Nanobody variants against a DUF1476 domain-containing protein

The nanobody covered a mostly helical surface on a DUF1476 domain-containing protein from Pseudomonadota, where two phenylalanines lay among acidic and basic side chains. Every structure and binding outcome here came from computation rather than experiment.

Target sequence: MTTFDEREQAFENKFKHDEELQFRIFARRAKLIGLWAAGHLGLDGEDAAGYARQIVDVDFAEPGHRDILRRIHEDFQAKGVDISEHRIEKEMEILLEEARRQIYES

Starting nanobody: QVQLVESGGGLVQAGGSLRLSCAASGFTLGDYTAAWYRQAPGKEREWVAAISPVSGITKYADSVKGRFTISRDNAKNTVYLQMNSLKPEDTAVYYCYVLADEEYWGQGTQVTVSA

Predicted complex (target, then binder):
């Protein structure tokens, strides 16, 4: 069984010799999960974009990307959005692969 | 239309300083992640420094920590890279990068550090 931290570390190990690519992929994922979360918070337009920028900002602060998971879950709880930390982790996995695809195909 | 234009490159002696500028048009630069990359002849492009969109949290590659400073002036819609204590191994084309809806790259500015 692989925890969120172990899966994040495995991805980082896979790309550890390419900091250029790793930075771009994680930056894109942070934006994507921020927009996904904004939708569940009932935000749209510039409000959603603004929320996503805050998530990207949080992701800069700490390695391992746990901080954005915690921040999104706290925001969901504050707004009564019934989405578990596990569901947020699953979405982050999906969006990591989507971010990789977007970076390679751009 | 988004454009990024770098300037400030040139030839400098080892130990010297340069400040690179990246002027953005077509969007508000402070809303997005910005970074500097560099590519030396015959080498892969490498990340140098980055600045976050809201709080302006900065990160640096180990090779430049303590010598380079990334900063942003939102009034001028410009990102800077202050490069101090330059070494010959810093010789490269330096590229400005912004992650907006798409990735945007400048055309690059040459930095050459002579021994």
């Amino acid at each position: 069984m692989t925890t969120f931290d172990e899966r994040e570390q495995a991805f980082e190990n896979k790309f550890k010799h390419d900091e250029e690519l790793q930075f771009r992929i994680f930056a894109r994922r942070a934006k994507l999960i921020g927009l996904w979360a904004a939708g569940h918070l009932g935000l749209d337009g510039e409000d959603a974009a603004g929320y996503a920028r805050q998530i990207v900002d949080v992701d800069f602060a700490e390695p391992g990307h746990r901080d954005i998971l915690r921040r999104i879950h706290e925001d969901f709880q504050a707004k009564g959005v019934d989405i578990s930390e596990h569901r947020i982790e699953k979405e982050m996995e999906i969006l990591l692969e989507e971010a990789r695809r977007q970076i390679y195909e751009s | 239309q988004v454009q990024l234009v770098e300037s400030g490159g040139g030839l400098v002696q080892a130990g010297g300083s340069l400040r690179l500028s990246c002027a953005a048009s077509g969007f508000t630069l402070g809303d997005y992640t910005a970074a500097w990359y560099r590519q030396a002849p015959g080498k892969e492009r490498e990340w140098v420094a980055a600045i976050s969109p809201v709080s302006g949290i900065t990160k640096y590659a180990d090779s430049v920590k303590g010598r380079f400073t990334i900063s942003r002036d939102n009034a001028k819609n410009t990102v800077y890279l202050q490069m101090n204590s330059l070494k010959p191994e810093d010789t490269a084309v330096y590229y400005c990068y912004v992650l907006a809806d798409e990735e945007y790259w400048g055309q690059g500015t040459q930095v050459t550090v002579s021994a």

Numbering is sequential along each chain, with no antibody scheme. Every mutation was made in the binder, on the working design, meaning the best one up to that point.

1. L99D replaced a CDR3 leucine that lay against target A27 and R28. All told, the variant was predicted to bind about as well as the start, which remained the working design. The aspartate formed salt bridges with target R28 and K31, which may only have offset the lost nonpolar contact.

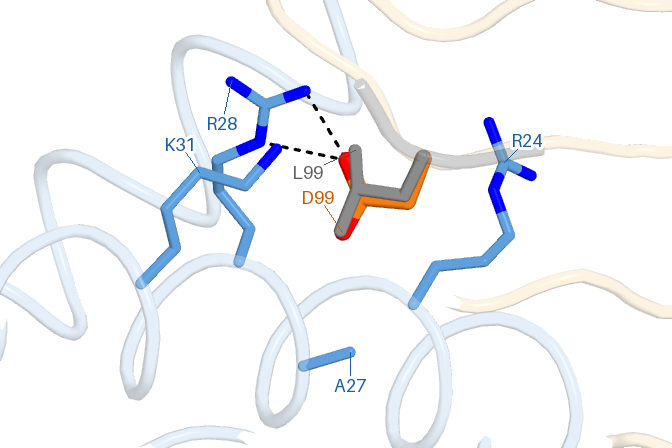
L99D near target R24, A27, R28 and K31, with the old side chain gray, the new one orange and target residues blue. Throughout, dashed lines are the polar contacts of just the one model drawn; the description keeps to bonds found in a majority of the models.

2. D31L removed a CDR1 salt bridge with target R53, while I57R replaced a CDR2 isoleucine touching target F60 and A61. Predicted binding went up, and both mutations were kept. The leucine still met target R53, and the arginine preserved the isoleucine's contacts while adding a salt bridge to target D57. That bridge plausibly helped, though neither mutation was tested alone.

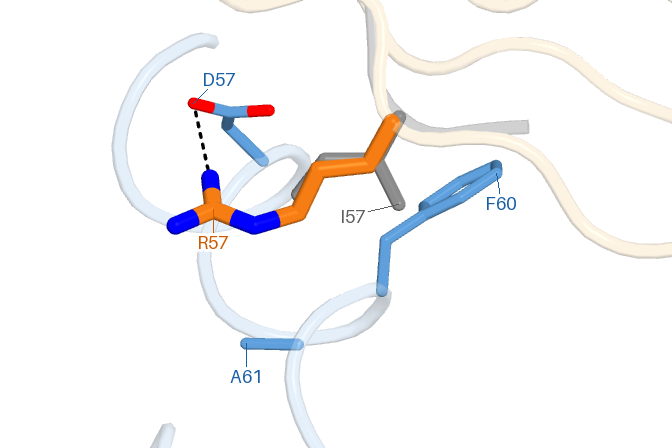
I57R beside target D57, F60 and A61.

3. P53R and S55R changed two CDR2 residues, a proline resting on target V56 and a serine hydrogen-bonded to target D57. The computed verdict was a severely impaired binder, and the pair was dropped. The arginine at 53 reached target D57, but the one at 55 found no lasting partner, and binder R57 lost its salt bridge. Three nearby arginines may have overcrowded the loop.

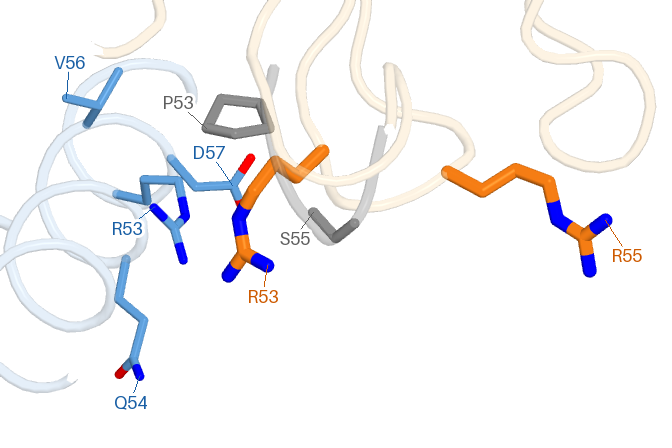
P53R and S55R with target R53, Q54, V56 and D57.

4. T33A shortened a CDR1 threonine that contacted target F23 and F60. Against the working design, it raised predicted affinity and was carried forward. The alanine only grazed the target, and binder D101 lost its salt bridge to target K31. However, binder Y32, P53 and Y97 gained contacts with target R53, D57 and F23, respectively, suggesting that a smaller residue let its neighbors settle closer.

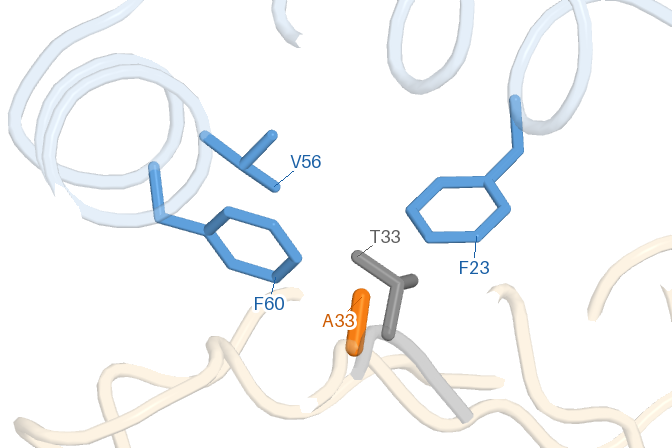
T33A near target F23, V56 and F60.

5. Y32T removed the CDR1 ring lying against target R53. The variant appeared to bind less tightly in the model and was set aside. Threonine made no persistent target contact, probably being too short to reach the arginine, and new contacts from binder V54 did not compensate.

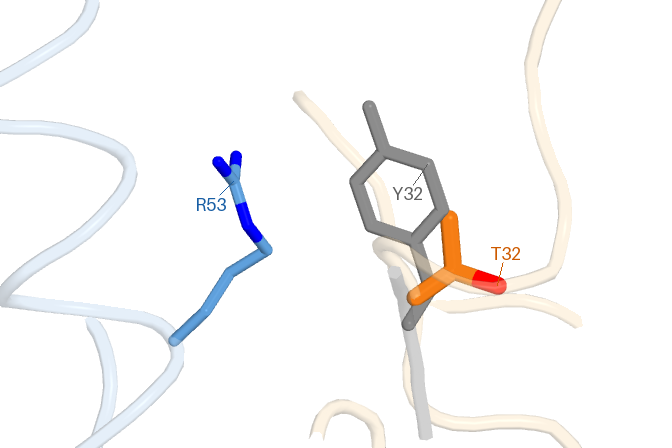
Y32T beside target R53.

6. I51Y and K59T altered two CDR2 residues by target F60, which the isoleucine brushed and the lysine lay against. The prediction was strongly unfavorable, and neither was retained. Both replacements only skimmed that phenylalanine, and binder R57 lost its salt bridge and hydrogen bond to target D57. The loop may have shifted, through either mutation or both.

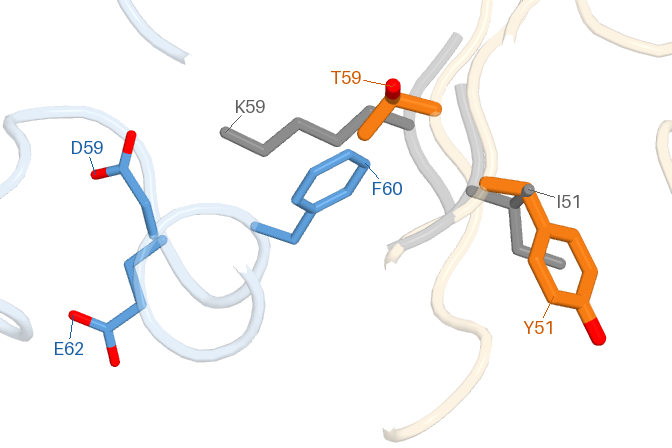
I51Y and K59T near target D59, F60 and E62.

7. Y97H exchanged a CDR3 tyrosine that touched target F23 and R24. Overall, the variant was predicted to bind more weakly, so tyrosine stayed. Histidine lost the phenylalanine and scarcely reached the arginine, suggesting that its smaller, more polar ring could not span the two.

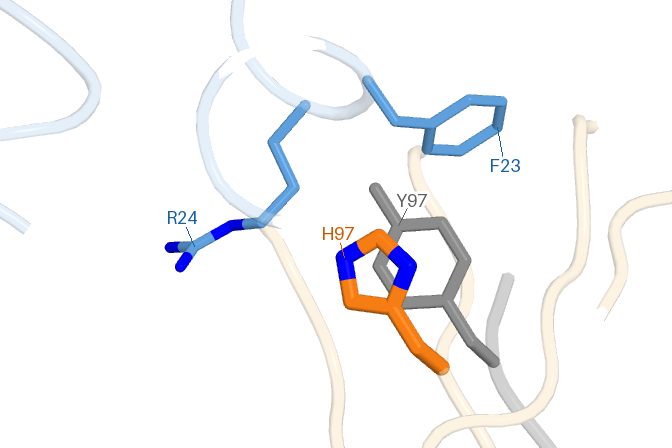
Y97H with target F23 and R24.

8. R57K replaced the binder arginine that touched target F60 and A61 and held target D57 by both a salt bridge and a hydrogen bond to its backbone. Modelled binding went down, and arginine was retained. Lysine kept everything except that hydrogen bond. Positive charge alone thus seemed insufficient, with arginine's broader group of donors likely making the difference.

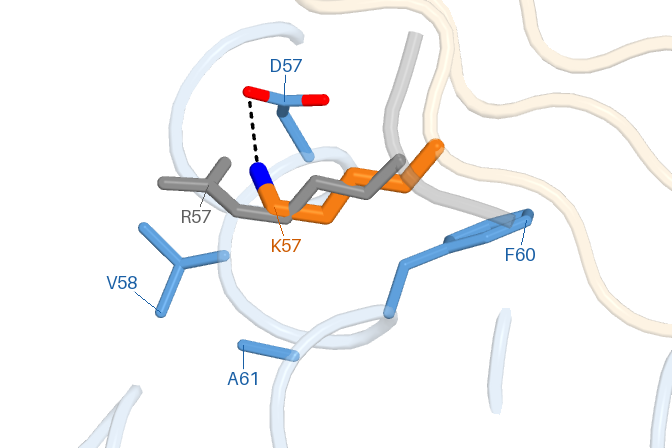
R57K beside target D57, V58, F60 and A61.

9. S55D changed the CDR2 serine that hydrogen-bonded to target D57 through both backbone and side chain. The model judged it a poorer binder, and it was discarded. The backbone bond survived, but two negative charges now sat close together and probably repelled each other. Binder R57 also lost its hydrogen bond to the target backbone.

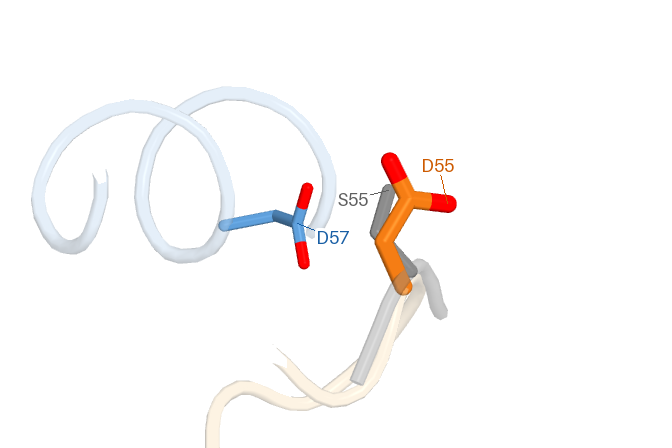
S55D next to target D57.

10. L31D restored the original aspartate where leucine met target R53, and R57S removed the arginine engaging target D57, F60 and A61. Relative to the working design, the pair lowered predicted affinity and was dropped. The salt bridge to target R53 returned, but serine touched only target F60. Losing the arginine was a plausible cause, given the lysine result, although this variant did not isolate it.

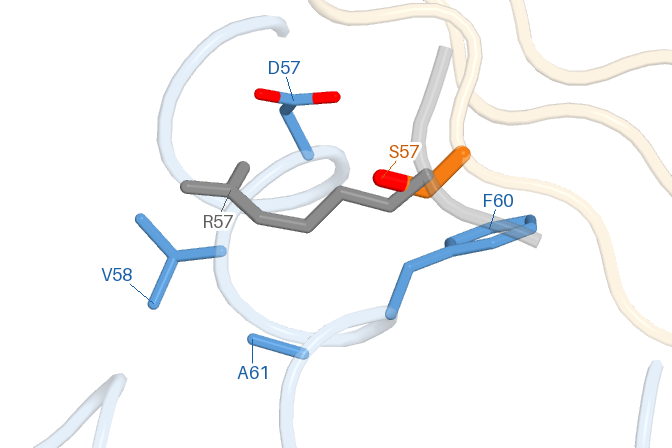
R57S near target D57, V58, F60 and A61.

11. Y97D and L99Y replaced the CDR3 residues contacting target F23 and R24, and target A27, respectively. With both, the binder was expected to bind far less tightly, and the working design stood. The model could not place the binder reliably, so there were no contacts to explain the loss or divide the blame.

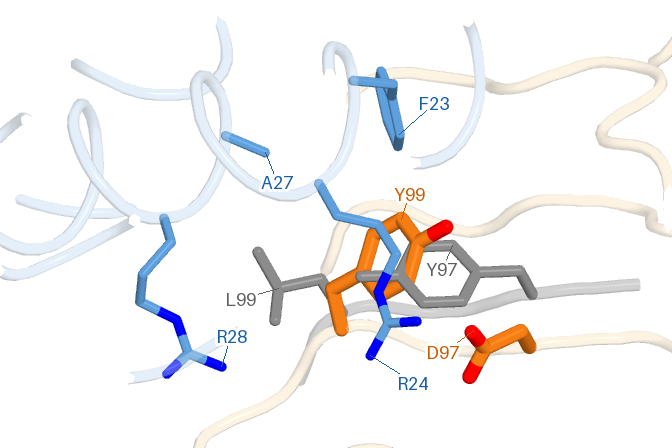
Y97D and L99Y with target F23, R24, A27 and R28.

12. P53E put an acid in place of the CDR2 proline lying against target V56 and D57. The computed effect was highly unfavorable, and proline was kept. No dependable binding arrangement emerged. Charge repulsion was possible, but the variant with arginine here had also fared badly, hinting that proline's compact shape or backbone restraint mattered.

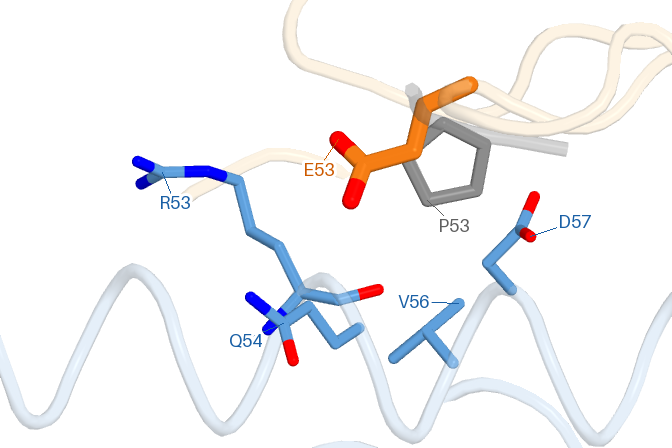
P53E near target R53, Q54, V56 and D57.

13. A50L enlarged a CDR2 alanine that touched target F23 and F60. On balance, the variant was predicted to bind much more weakly and was rejected. Leucine met both rings, but binder framework residue W47 lost contact with target F23. The space probably had little room for more than a methyl group.

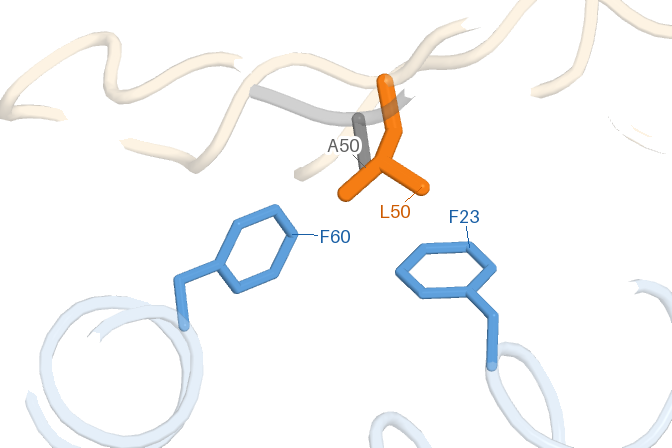
A50L beside target F23 and F60.

14. Y97D, now alone, replaced the tyrosine spanning target F23 and R24. Predicted binding fell sharply, and it was not adopted. Aspartate hardly touched the arginine despite their opposite charges, and binder Y32, L99 and A100 lost contacts too. As with histidine, the site seemed to need tyrosine's large ring. This mutation sufficed for a loss like that in variant 11, leaving the effect of L99Y unknown.

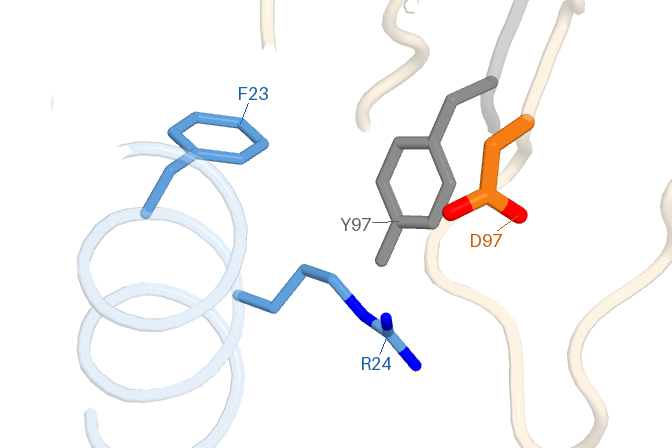
Y97D with target F23 and R24.

15. V54Y replaced a CDR2 valine that only brushed target D57. The computed verdict was an improved binder, and it became the working design. Tyrosine hydrogen-bonded to target R53 and lay along target R53, Q54 and D57, while binder A33 gained contact with target F60. The longer side chain apparently covered helix surface that valine had left underused.

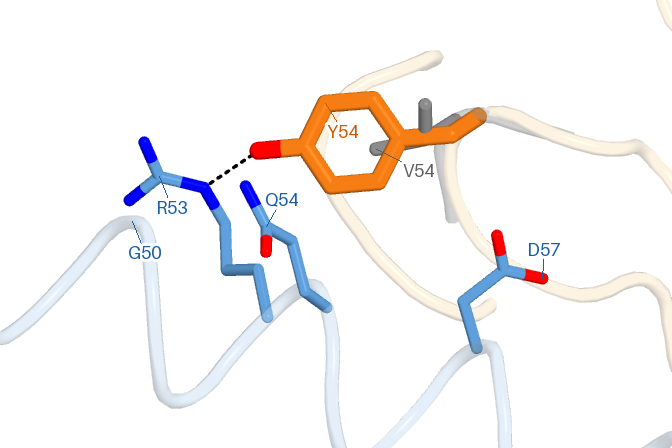
V54Y near target G50, R53, Q54 and D57.

16. P53F substituted an aromatic ring for the proline against target V56 and D57. Compared with the working design, it greatly lowered predicted affinity and was dropped. Phenylalanine touched target R53, Q54 and D57 but left V56, and binder L31 and Y54 both lost target R53. It likely displaced useful neighbors, again pointing to a need for proline's shape.

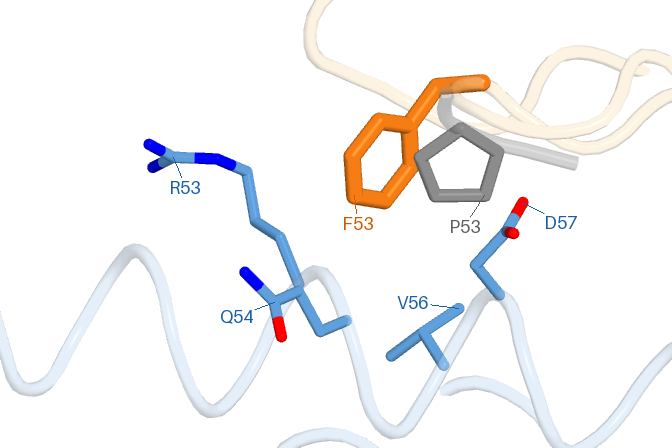
P53F with target R53, Q54, V56 and D57.

The best design was variant 15, carrying D31L, T33A, V54Y and I57R. It was predicted to bind far better than the start, with a confidently modelled interface.

Final nanobody: QVQLVESGGGLVQAGGSLRLSCAASGFTLGLYAAAWYRQAPGKEREWVAAISPYSGRTKYADSVKGRFTISRDNAKNTVYLQMNSLKPEDTAVYYCYVLADEEYWGQGTQVTVSA

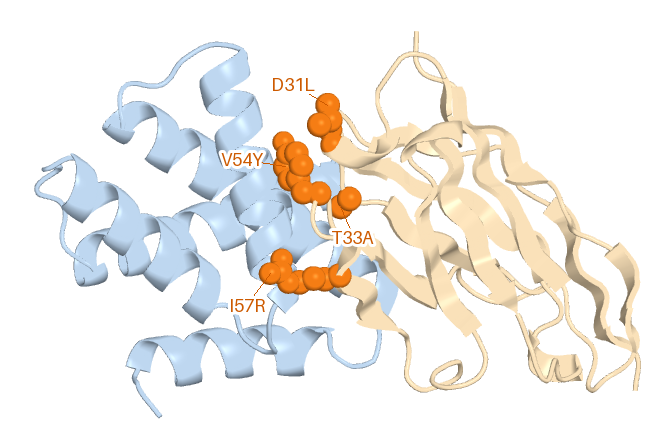
The final complex, with the target pale blue, the binder pale orange and side chains that differ from the start as orange spheres.

The predictions favored a close fit around target F23 and F60, with alanine at binder positions 33 and 50 and tyrosine at 97 spanning target F23 and R24. Around target D57, they favored serine at binder 55 and arginine at 57, with proline retained at 53. Target R53 was best served by tyrosines at binder 32 and 54. Binder 99 tolerated leucine or aspartate, while leucine at 31 was never assessed alone. The changes to avoid were extra bulk at binder 50, replacing the proline at 53, an acid beside target D57, and smaller polar residues at 32 or 97.